The target is a PBECR4 domain-containing protein from Lactobacillaceae.

Target sequence: MAYRINNLNDVDYLKILQDYRQNFAGKVAVITTNYKKLCSFKVSFSEQNLPHLMGWQKVIGKNSSATNIIRLIDNNEFTLANTRKNSEFFRIKDRLLNYNFLHDIFYGKLTNVCIMTSDMKPNKLKLDIVFYHPKDKQRIIVLGLRKRKNTPYFVPTTLHVEKIKNNPYLSRRKTSIKSFKWI

Starting nanobody, numbered sequentially along the chain: QVQLQESGGGLVQPGGSLRLSCAASGDFSRVDAVGWYRQAPGHQRELVAVKLLFDIADYTESVKGRFTISRDNARKMVYLQMNSLKPEDTAVYYCNAVRFFGGDEDPDGYDYWGQGTQVTVSS

The predicted pose of the binder on its target:
């Protein structure tokens, strides 16, 4: 049965980690598009990227390495219950609530928007490809990818929510995803 | 920190075989990908092969079917088996290890490089 997050009470850090291990970690997605400059690209998923995607380093305090965060989650020592009253929790709440956007992109339909951002000015997050989807009338969910230097792969770098108003991603050429394959 | 040291290069005739080895020290279990690059004089360093933690590997087109990358995590070794060698395979070969580090402000992660081993294919 698929793990789904509809509200904060559904959030379970161990279940997120286990779902990511089962469905993403160690896998490569091959995506083709009808946009010449994006043509075909590969996305590699690492377990070590998940803590940053969830923003867990922002609420753990000391020992914020991805490896340590994963160990603490596996041992049931780093949980929603012991972090939700942290003064910085508001910074990661939207990431946790939108974890399923990874599934929507890579296991769902080809209805999400993919854009090239490597040539944007400014490009403060240094993202090369962005997937986004309207969350509501005012916001979009964003997954940002960066080409990993010294590999042929793009890697998931950020998962977050942004305002629609004056958002430069919405003015970029939208591309149609033609095919998707796990290898 | 990961430190890498290549061995197994040398002179070989066209059609011959070599196996390159790369010994790793340090925290090798946390690397996401291992690979081999090569650089011939006057050329940019190019990818030869890359292998992810599981059984996924990618190769540059000119070596597909001839080269095989493998990884032994228990012994902290990376290998490149090179068969049917051609003069155009002549280069310095570099072992590489990559962490897809997703730290808060550093999506680049970490790269580790060996010092290289010369492979020369000539009659």
């Amino acid at each position: 049965m698929a793990y789904r997050i509809n509200n904060l009470n559904d959030v379970d850090y161990l279940k997120i980690l286990q779902d990511y291990r089962q469905n993403f970690a160690g896998k490569v997605a091959v995506i083709t598009t009808n946009y010449k400059k994006l043509c075909s690209f590969k996305v590699s998923f690492s377990e070590q990227n998940l803590p940053h995607l969830m923003g867990w380093q922002k609420v753990i305090g000391k020992n914020s390495s991805a490896t340590n965060i994963i160990r603490l989650i596996d041992n049931n020592e780093f949980t929603l219950a012991n972090t939700r009253k942290n003064s910085e929790f508001f910074r990661i709440k939207d990431r946790l609530l939108n974890y399923n956007f990874l599934h929507d992109i890579f296991y769902g339909k080809l209805t999400n928007v993919c854009i090239m951002t490597s040539d944007m000015k400014p490009n403060k997050l240094k993202l090369d490809i962005v997937f986004y989807h309207p969350k509501d009338k005012q916001r979009i969910i964003v997954l940002g990818l960066r080409k990993r230097k010294n590999t042929p792969y793009f890697v998931p770098t950020t998962l977050h929510v942004e305002k629609i108003k004056n958002n430069p991603y919405l003015s970029r050429r939208k591309t149609s995803i033609k095919s998707f394959k796990w290898i | 920190q990961v430190q890498l040291q290549e061995s197994g290069g040398g002179l070989v005739q066209p059609g011959g075989s070599l196996r390159l080895s790369c010994a790793a020290s340090g925290d090798f279990s946390r690397v996401d990908a291992v690979g081999w690059y090569r650089q011939a004089p006057g050329h940019q360093r190019e990818l030869v092969a890359v292998k992810l933690l599981f059984d996924i590997a990618d190769y540059t087109e000119s070596v597909k079917g001839r080269f095989t990358i493998s990884r032994d995590n228990a012994r902290k070794m990376v290998y490149l088996q090179m068969n049917s060698l051609k003069p155009e395979d002549t280069a310095v070969y570099y072992c590489n290890a990559v962490r897809f580090f997703g730290g808060d402000e550093d999506p680049d992660g970490y790269d580790y490089w060996g010092q290289g081993t010369q492979v020369t294919v000539s009659s």

All structures here are computed, and each change in binding reflects how a prediction rates that variant's interface rather than a measurement.

The first design is V50→I + D58→E + R99→N. In CDR2, V50 rests against target P152 and Y153, while D58 forms a salt bridge with target K42 and a hydrogen bond to Y153. In CDR3, R99 hydrogen-bonds to target R148 through its backbone. The modelled interface improves, and this becomes the template, the best design so far and the basis for further replacements. I50 now lies against target T151 and P152, and E58 keeps both polar interactions while its longer side chain also leans on K42 and Y153. N99 preserves the backbone bond, although nanobody V98 and D104 lose contact with target T151 and Q57, respectively. A snugger CDR2 fit may help, as may removing a positive charge near R148.

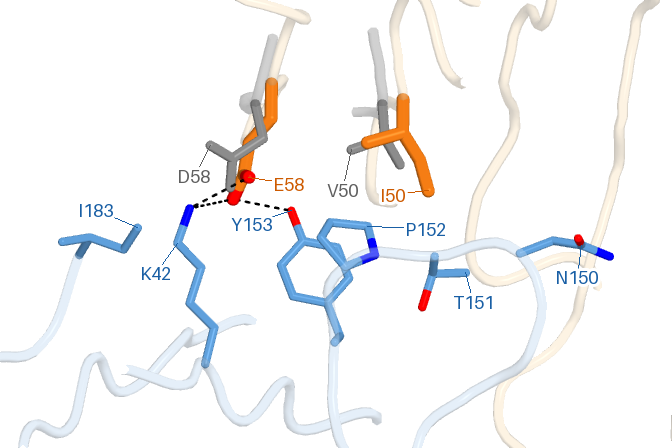
D58→E and V50→I near target K42, T151, P152 and Y153, with old side chains gray, new ones orange and target residues blue. Here and below, any dashes link polar atoms that lie close in one sampled model; the text goes by what most predictions agree on, which may be fewer bonds.

Next comes F54→D + I56→T + E58→D + E105→G. F54 touches target G26, I56 sits against target V28 and I183, and E58 pairs with K42, whereas E105 in CDR3 has no stable partner. The design is predicted to bind far more weakly, and the template stays. With no reliable pose, there are no new contacts to inspect. Placing polar groups at 54 and 56, beside a largely nonpolar patch, is a plausible cause, but the replacements cannot be separated.

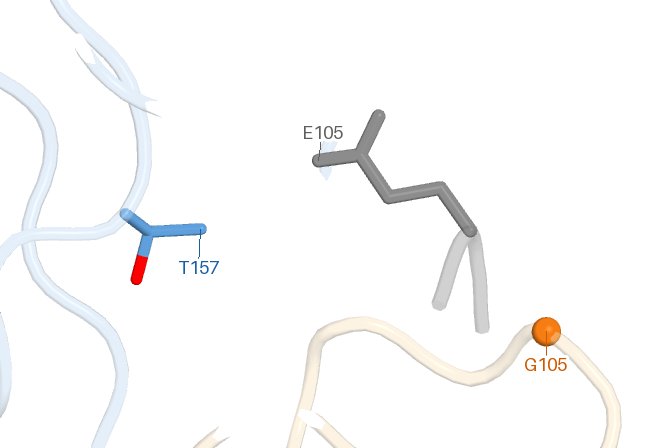
E105→G near target T157, with the variant superimposed on the template's pose.

I50→V + D55→G + E58→D restores two starting residues, at positions touching the target's T151–Y153 loop and K42, and removes a CDR2 side chain with no steady contact. Predicted binding is essentially unchanged, so the template is kept. V50 returns to target P152 and Y153, D58 still reaches K42, G55 remains free, and nanobody D111 gains a salt bridge to target R148. Positions 50 and 58 seem to tolerate either size, at least in this combination.

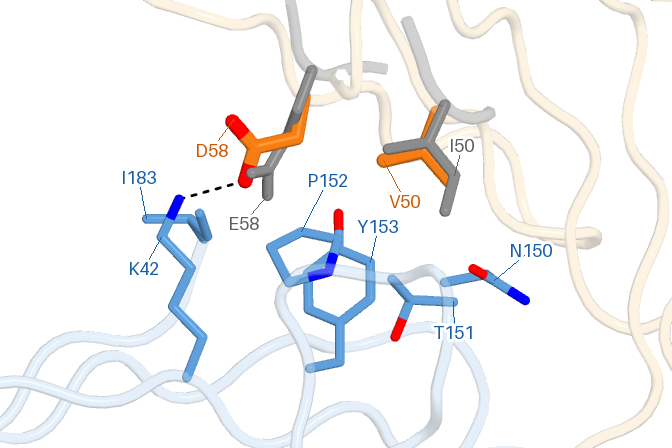
E58→D and I50→V beside target K42, P152 and Y153.

L53→E changes a CDR2 residue that makes no lasting contact with the target. The modelled interface deteriorates sharply, and the replacement is dropped. No dependable pose emerges, and the leucine's contacts do not explain the loss. It may support the shape of the loop in a way that a charged side chain cannot.

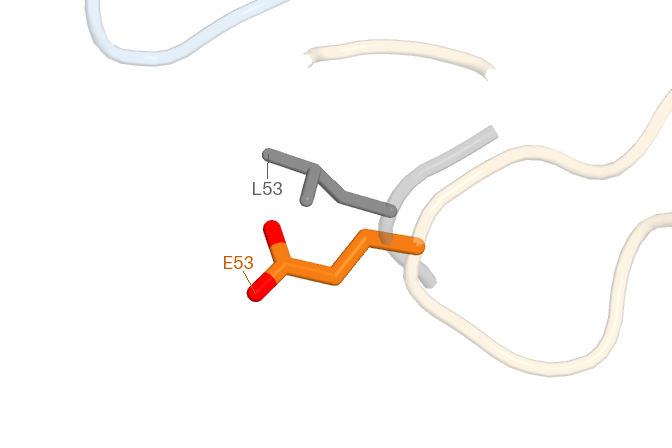
L53→E, with no target residue close enough to be drawn.

Its neighbor L52 lies against the ring of target Y153, and the next design is L52→M. The modelled interaction gets weaker, so leucine stays. Methionine keeps Y153 and extends to target G26 and V28, but nanobody V98 loses its contact with R148. Touching more residues need not mean fitting better: the branched leucine probably fills this spot more neatly than a long, flexible chain.

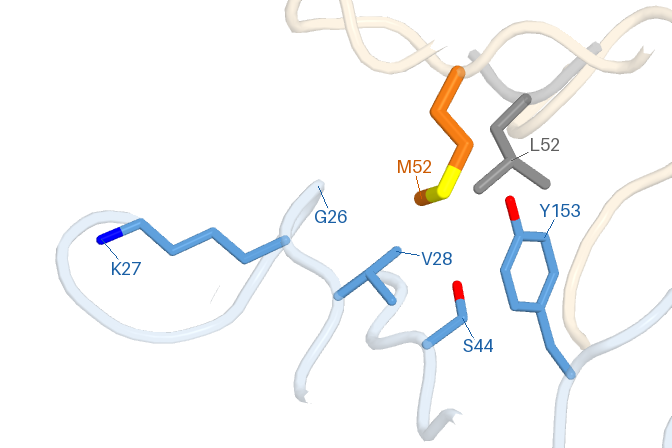
L52→M among target G26, V28 and Y153.

F100→H alters a CDR3 residue whose ring nestles among target S44, S46, R148 and V155, and whose backbone bond reaches target N49. This is predicted to diminish binding severely and is not kept. The complex no longer has a trustworthy pose. Histidine is aromatic but smaller and more polar, so the site likely depends on both the shape and the hydrophobicity of the phenyl ring.

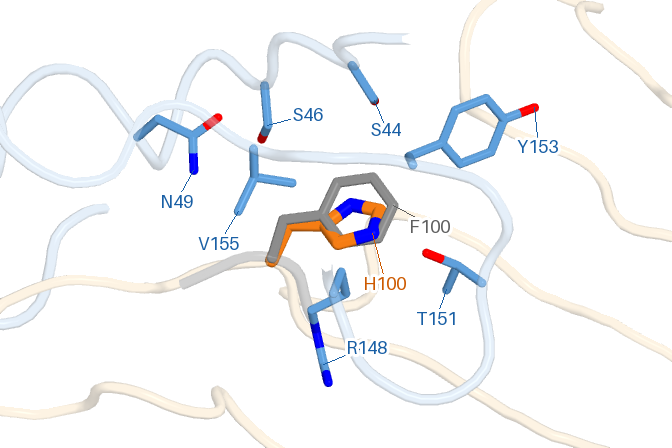
F100→H among target S44, S46, R148 and V155.

In I50→M + F101→H + D104→Q, the outgoing I50 contacts target T151 and P152. In CDR3, F101 rests on target Q48 and A66, and D104 only grazes target R146. The design is predicted to bind more weakly and is set aside. M50 trades P152 for Y153, H101 moves to target H52, and Q104 remains marginal. Nanobody D111 gains its salt bridge to R148, but that does not compensate. A poorer nonpolar fit at 50 or 101 could be responsible.

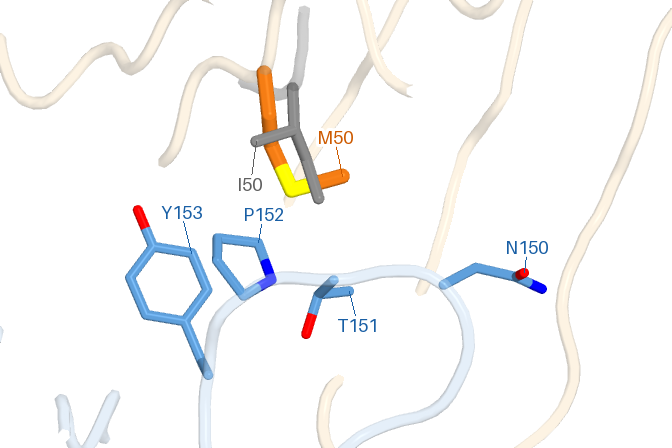
I50→M beside target T151, P152 and Y153.

L52→P returns to the leucine that contacts target Y153. The modelled interaction gets much weaker, and the template keeps L52. The variant cannot be placed with confidence. Proline has less reach, lacks a backbone NH and restricts the chain, so it may both give up the tyrosine contact and distort CDR2.

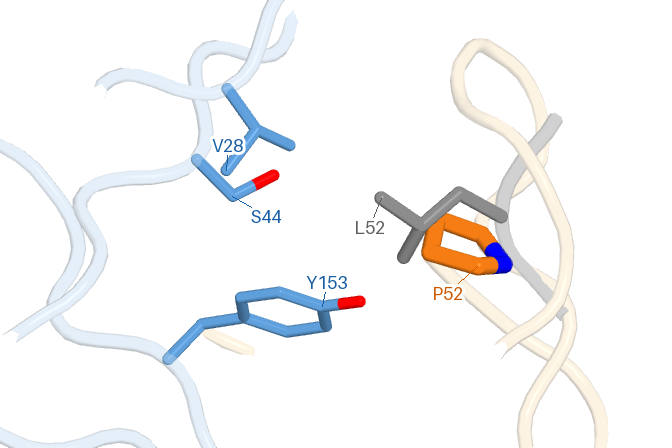
L52→P near target V28, S44 and Y153, superimposed on the template's pose.

F54→G removes the CDR2 ring that lies over target G26. It is predicted to boost binding and becomes the new template. G54 has no stable target contact, while nanobody D111 gains the salt bridge to R148. That bridge also appeared in designs that did not improve, so it is unlikely to be the whole explanation. Glycine may let the CDR2 turn relax, and the ring was apparently dispensable.

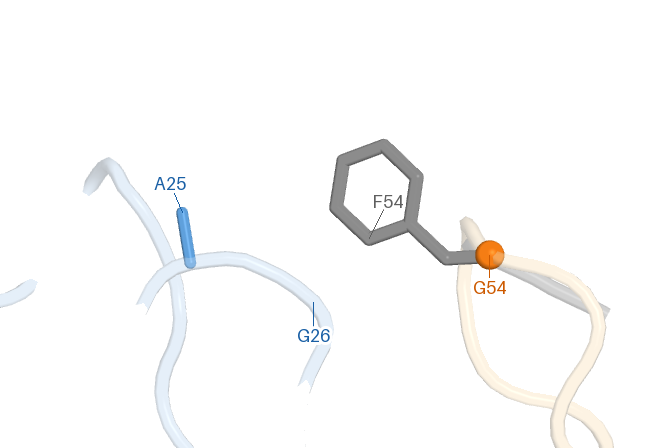
F54→G next to target A25 and G26.

V98→F + N99→A + F100→Y changes a stretch of CDR3 centered on target R148. V98 leans against that arginine, N99 bonds to it through the backbone, and F100 contacts it along with S44, S46 and V155. The modelled interface deteriorates drastically, leaving the template in place. No convincing pose is found. Alanine could still make a backbone bond, so crowding from a ring at 98 or an added hydroxyl at 100 seems the likelier cause.

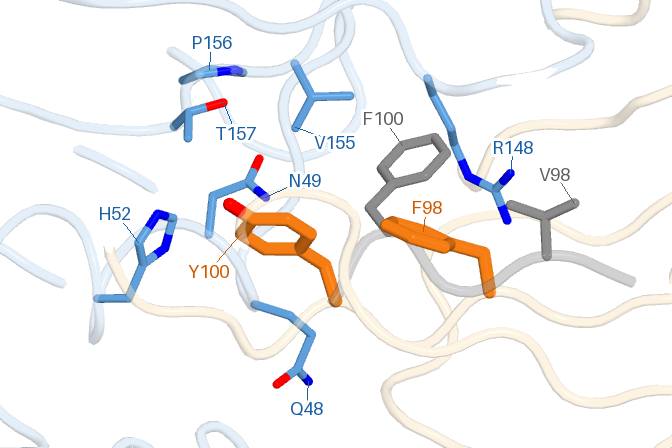
F100→Y and V98→F with target N49, H52, R148 and V155.

I56→V shortens the CDR2 side chain that touches target V28 and I183. Predicted binding holds about level, and the template retains isoleucine. Valine keeps V28 but no longer reaches I183, which suggests that a branched nonpolar group against V28 is enough.

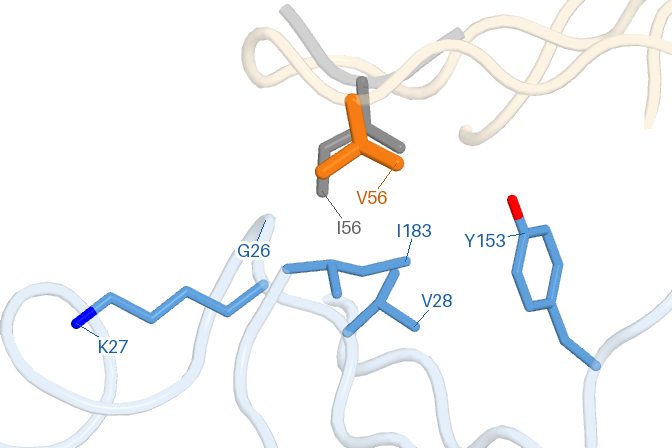
I56→V near target K27, V28 and I183.

The next design is N99→Q + F100→I + F101→T. N99 makes its backbone bond to target R148, F100 occupies the site around S44 and V155, and F101 now only brushes target Q48, N49 and P156. Binding is predicted to diminish greatly, and none of these is adopted. The pose is too uncertain to interpret. Loss of F100 is the leading suspect, given the histidine result, since isoleucine is hydrophobic but offers no flat face. The other replacements may contribute.

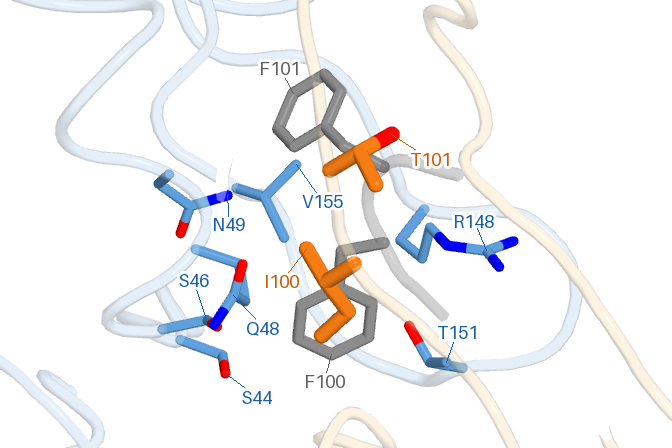
F100→I and F101→T near target S44, Q48, N49, R148 and V155.

D104→N + D108→S + D111→E concerns the acidic residues of CDR3. In this template D104 and D108 have no steady partners, while D111 forms a salt bridge with target R148 and a hydrogen bond to target N150. The modelled interaction gets weaker, so the template stands. N104 bonds to target H52, S108 makes a backbone bond to R148, and nanobody P107 reaches target T157. However, E111 keeps only N150, and nanobody R30 loses a backbone bond to target Q48. The lost salt bridge and reduced negative charge near a basic surface may outweigh the gains.

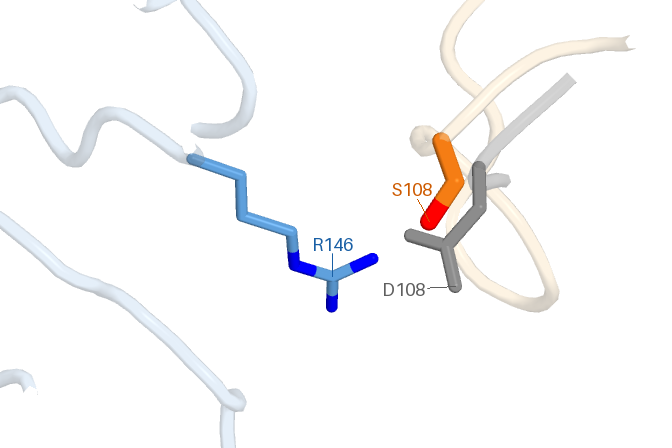
D108→S beside target R146.

D55→G + D104→N + E105→G + P107→L replaces one CDR2 residue and three in CDR3, none with a stable target contact. The design is predicted to bind more tightly and takes over as the template. N104 hydrogen-bonds to target S64 and the backbone of S65, and L107 settles against target H52, R146 and T157. Nanobody F101 also meets H52, though R30 loses its backbone bond to Q48. Neither glycine engages the target. The gain probably comes from giving this part of CDR3 a foothold, but no single replacement can be credited, and N104 also appeared in the preceding design.

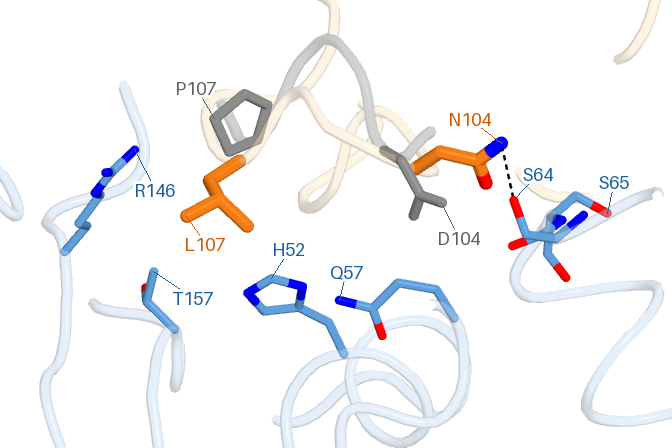
D104→N and P107→L with target H52, S64, S65, R146 and T157.

L52→S + I56→V + E58→Q + F100→P alters residues in both contact loops. L52 touches target Y153, I56 touches K27 and V28, E58 engages K42 and Y153, and F100 lies among S44, R148 and V155. The modelled interface deteriorates steeply, and the design is discarded. It yields no credible pose. V56 was tolerated alone, so the likely causes are the loss of hydrophobic side chains at 52 and 100 and perhaps of the charge at 58.

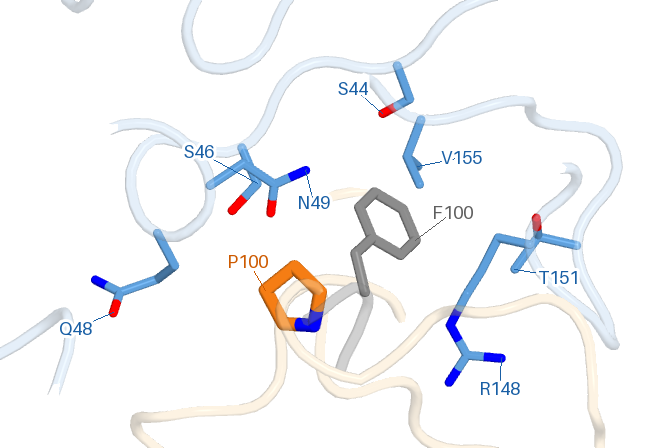
F100→P among target S44, R148 and V155, superimposed on the template's pose.

R30→S shortens a CDR1 residue that rests against target T67 and hydrogen-bonds to it. The modelled interaction is about as strong as before, and the template keeps R30. Serine makes no steady contact, while nanobody F101 picks up target N49. The T67 contact seems to add little, or its loss is offset.

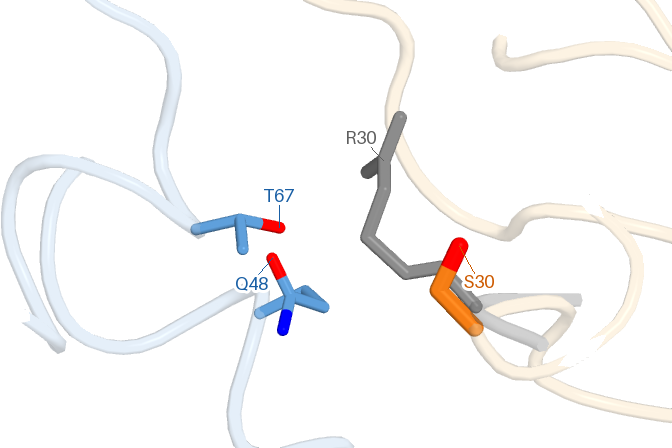
R30→S near target Q48 and T67.

The best design overall carries V50→I + F54→G + D55→G + D58→E + R99→N + D104→N + E105→G + P107→L. It is predicted to bind far more tightly than the starting nanobody, although its modelled interface is only moderately confident.

Final sequence: QVQLQESGGGLVQPGGSLRLSCAASGDFSRVDAVGWYRQAPGHQRELVAIKLLGGIAEYTESVKGRFTISRDNARKMVYLQMNSLKPEDTAVYYCNAVNFFGGNGDLDGYDYWGQGTQVTVSS

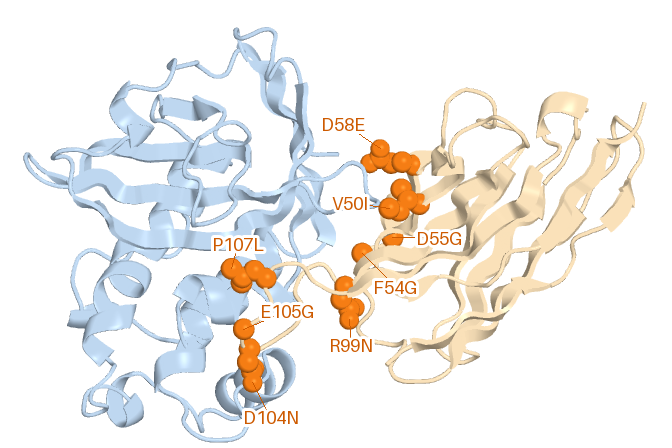
The whole final complex, with the target pale blue, the nanobody pale orange and side chains that differ from the start as orange spheres.

The predictions favor a binder that grips the target's R146–V155 stretch with both CDR2 and CDR3. Nanobody F100 belongs against target S44, R148 and V155, and every design that replaces it fares much worse. Target R148 also takes backbone bonds from nanobody positions 99, 108 and 110, while aspartates at 108 and 111 pair with target R146 and R148. Framework Y37, L47 and W113 cover target N150 and P152, though they were never varied.

In CDR2, the predictions favor leucine at 52 against target Y153, isoleucine or valine at 50 and 56, an acid at 58 facing target K42, and glycine at 54. Asparagine at 104 and leucine at 107, introduced alongside glycines at 55 and 105, extend the interface to target S64, S65, H52 and T157. They argue against methionine or proline at 52 and glutamate at 53, and less directly against polar residues at 54 and 56 together, extra bulk at 98, or disturbing the aspartates at 108 and 111.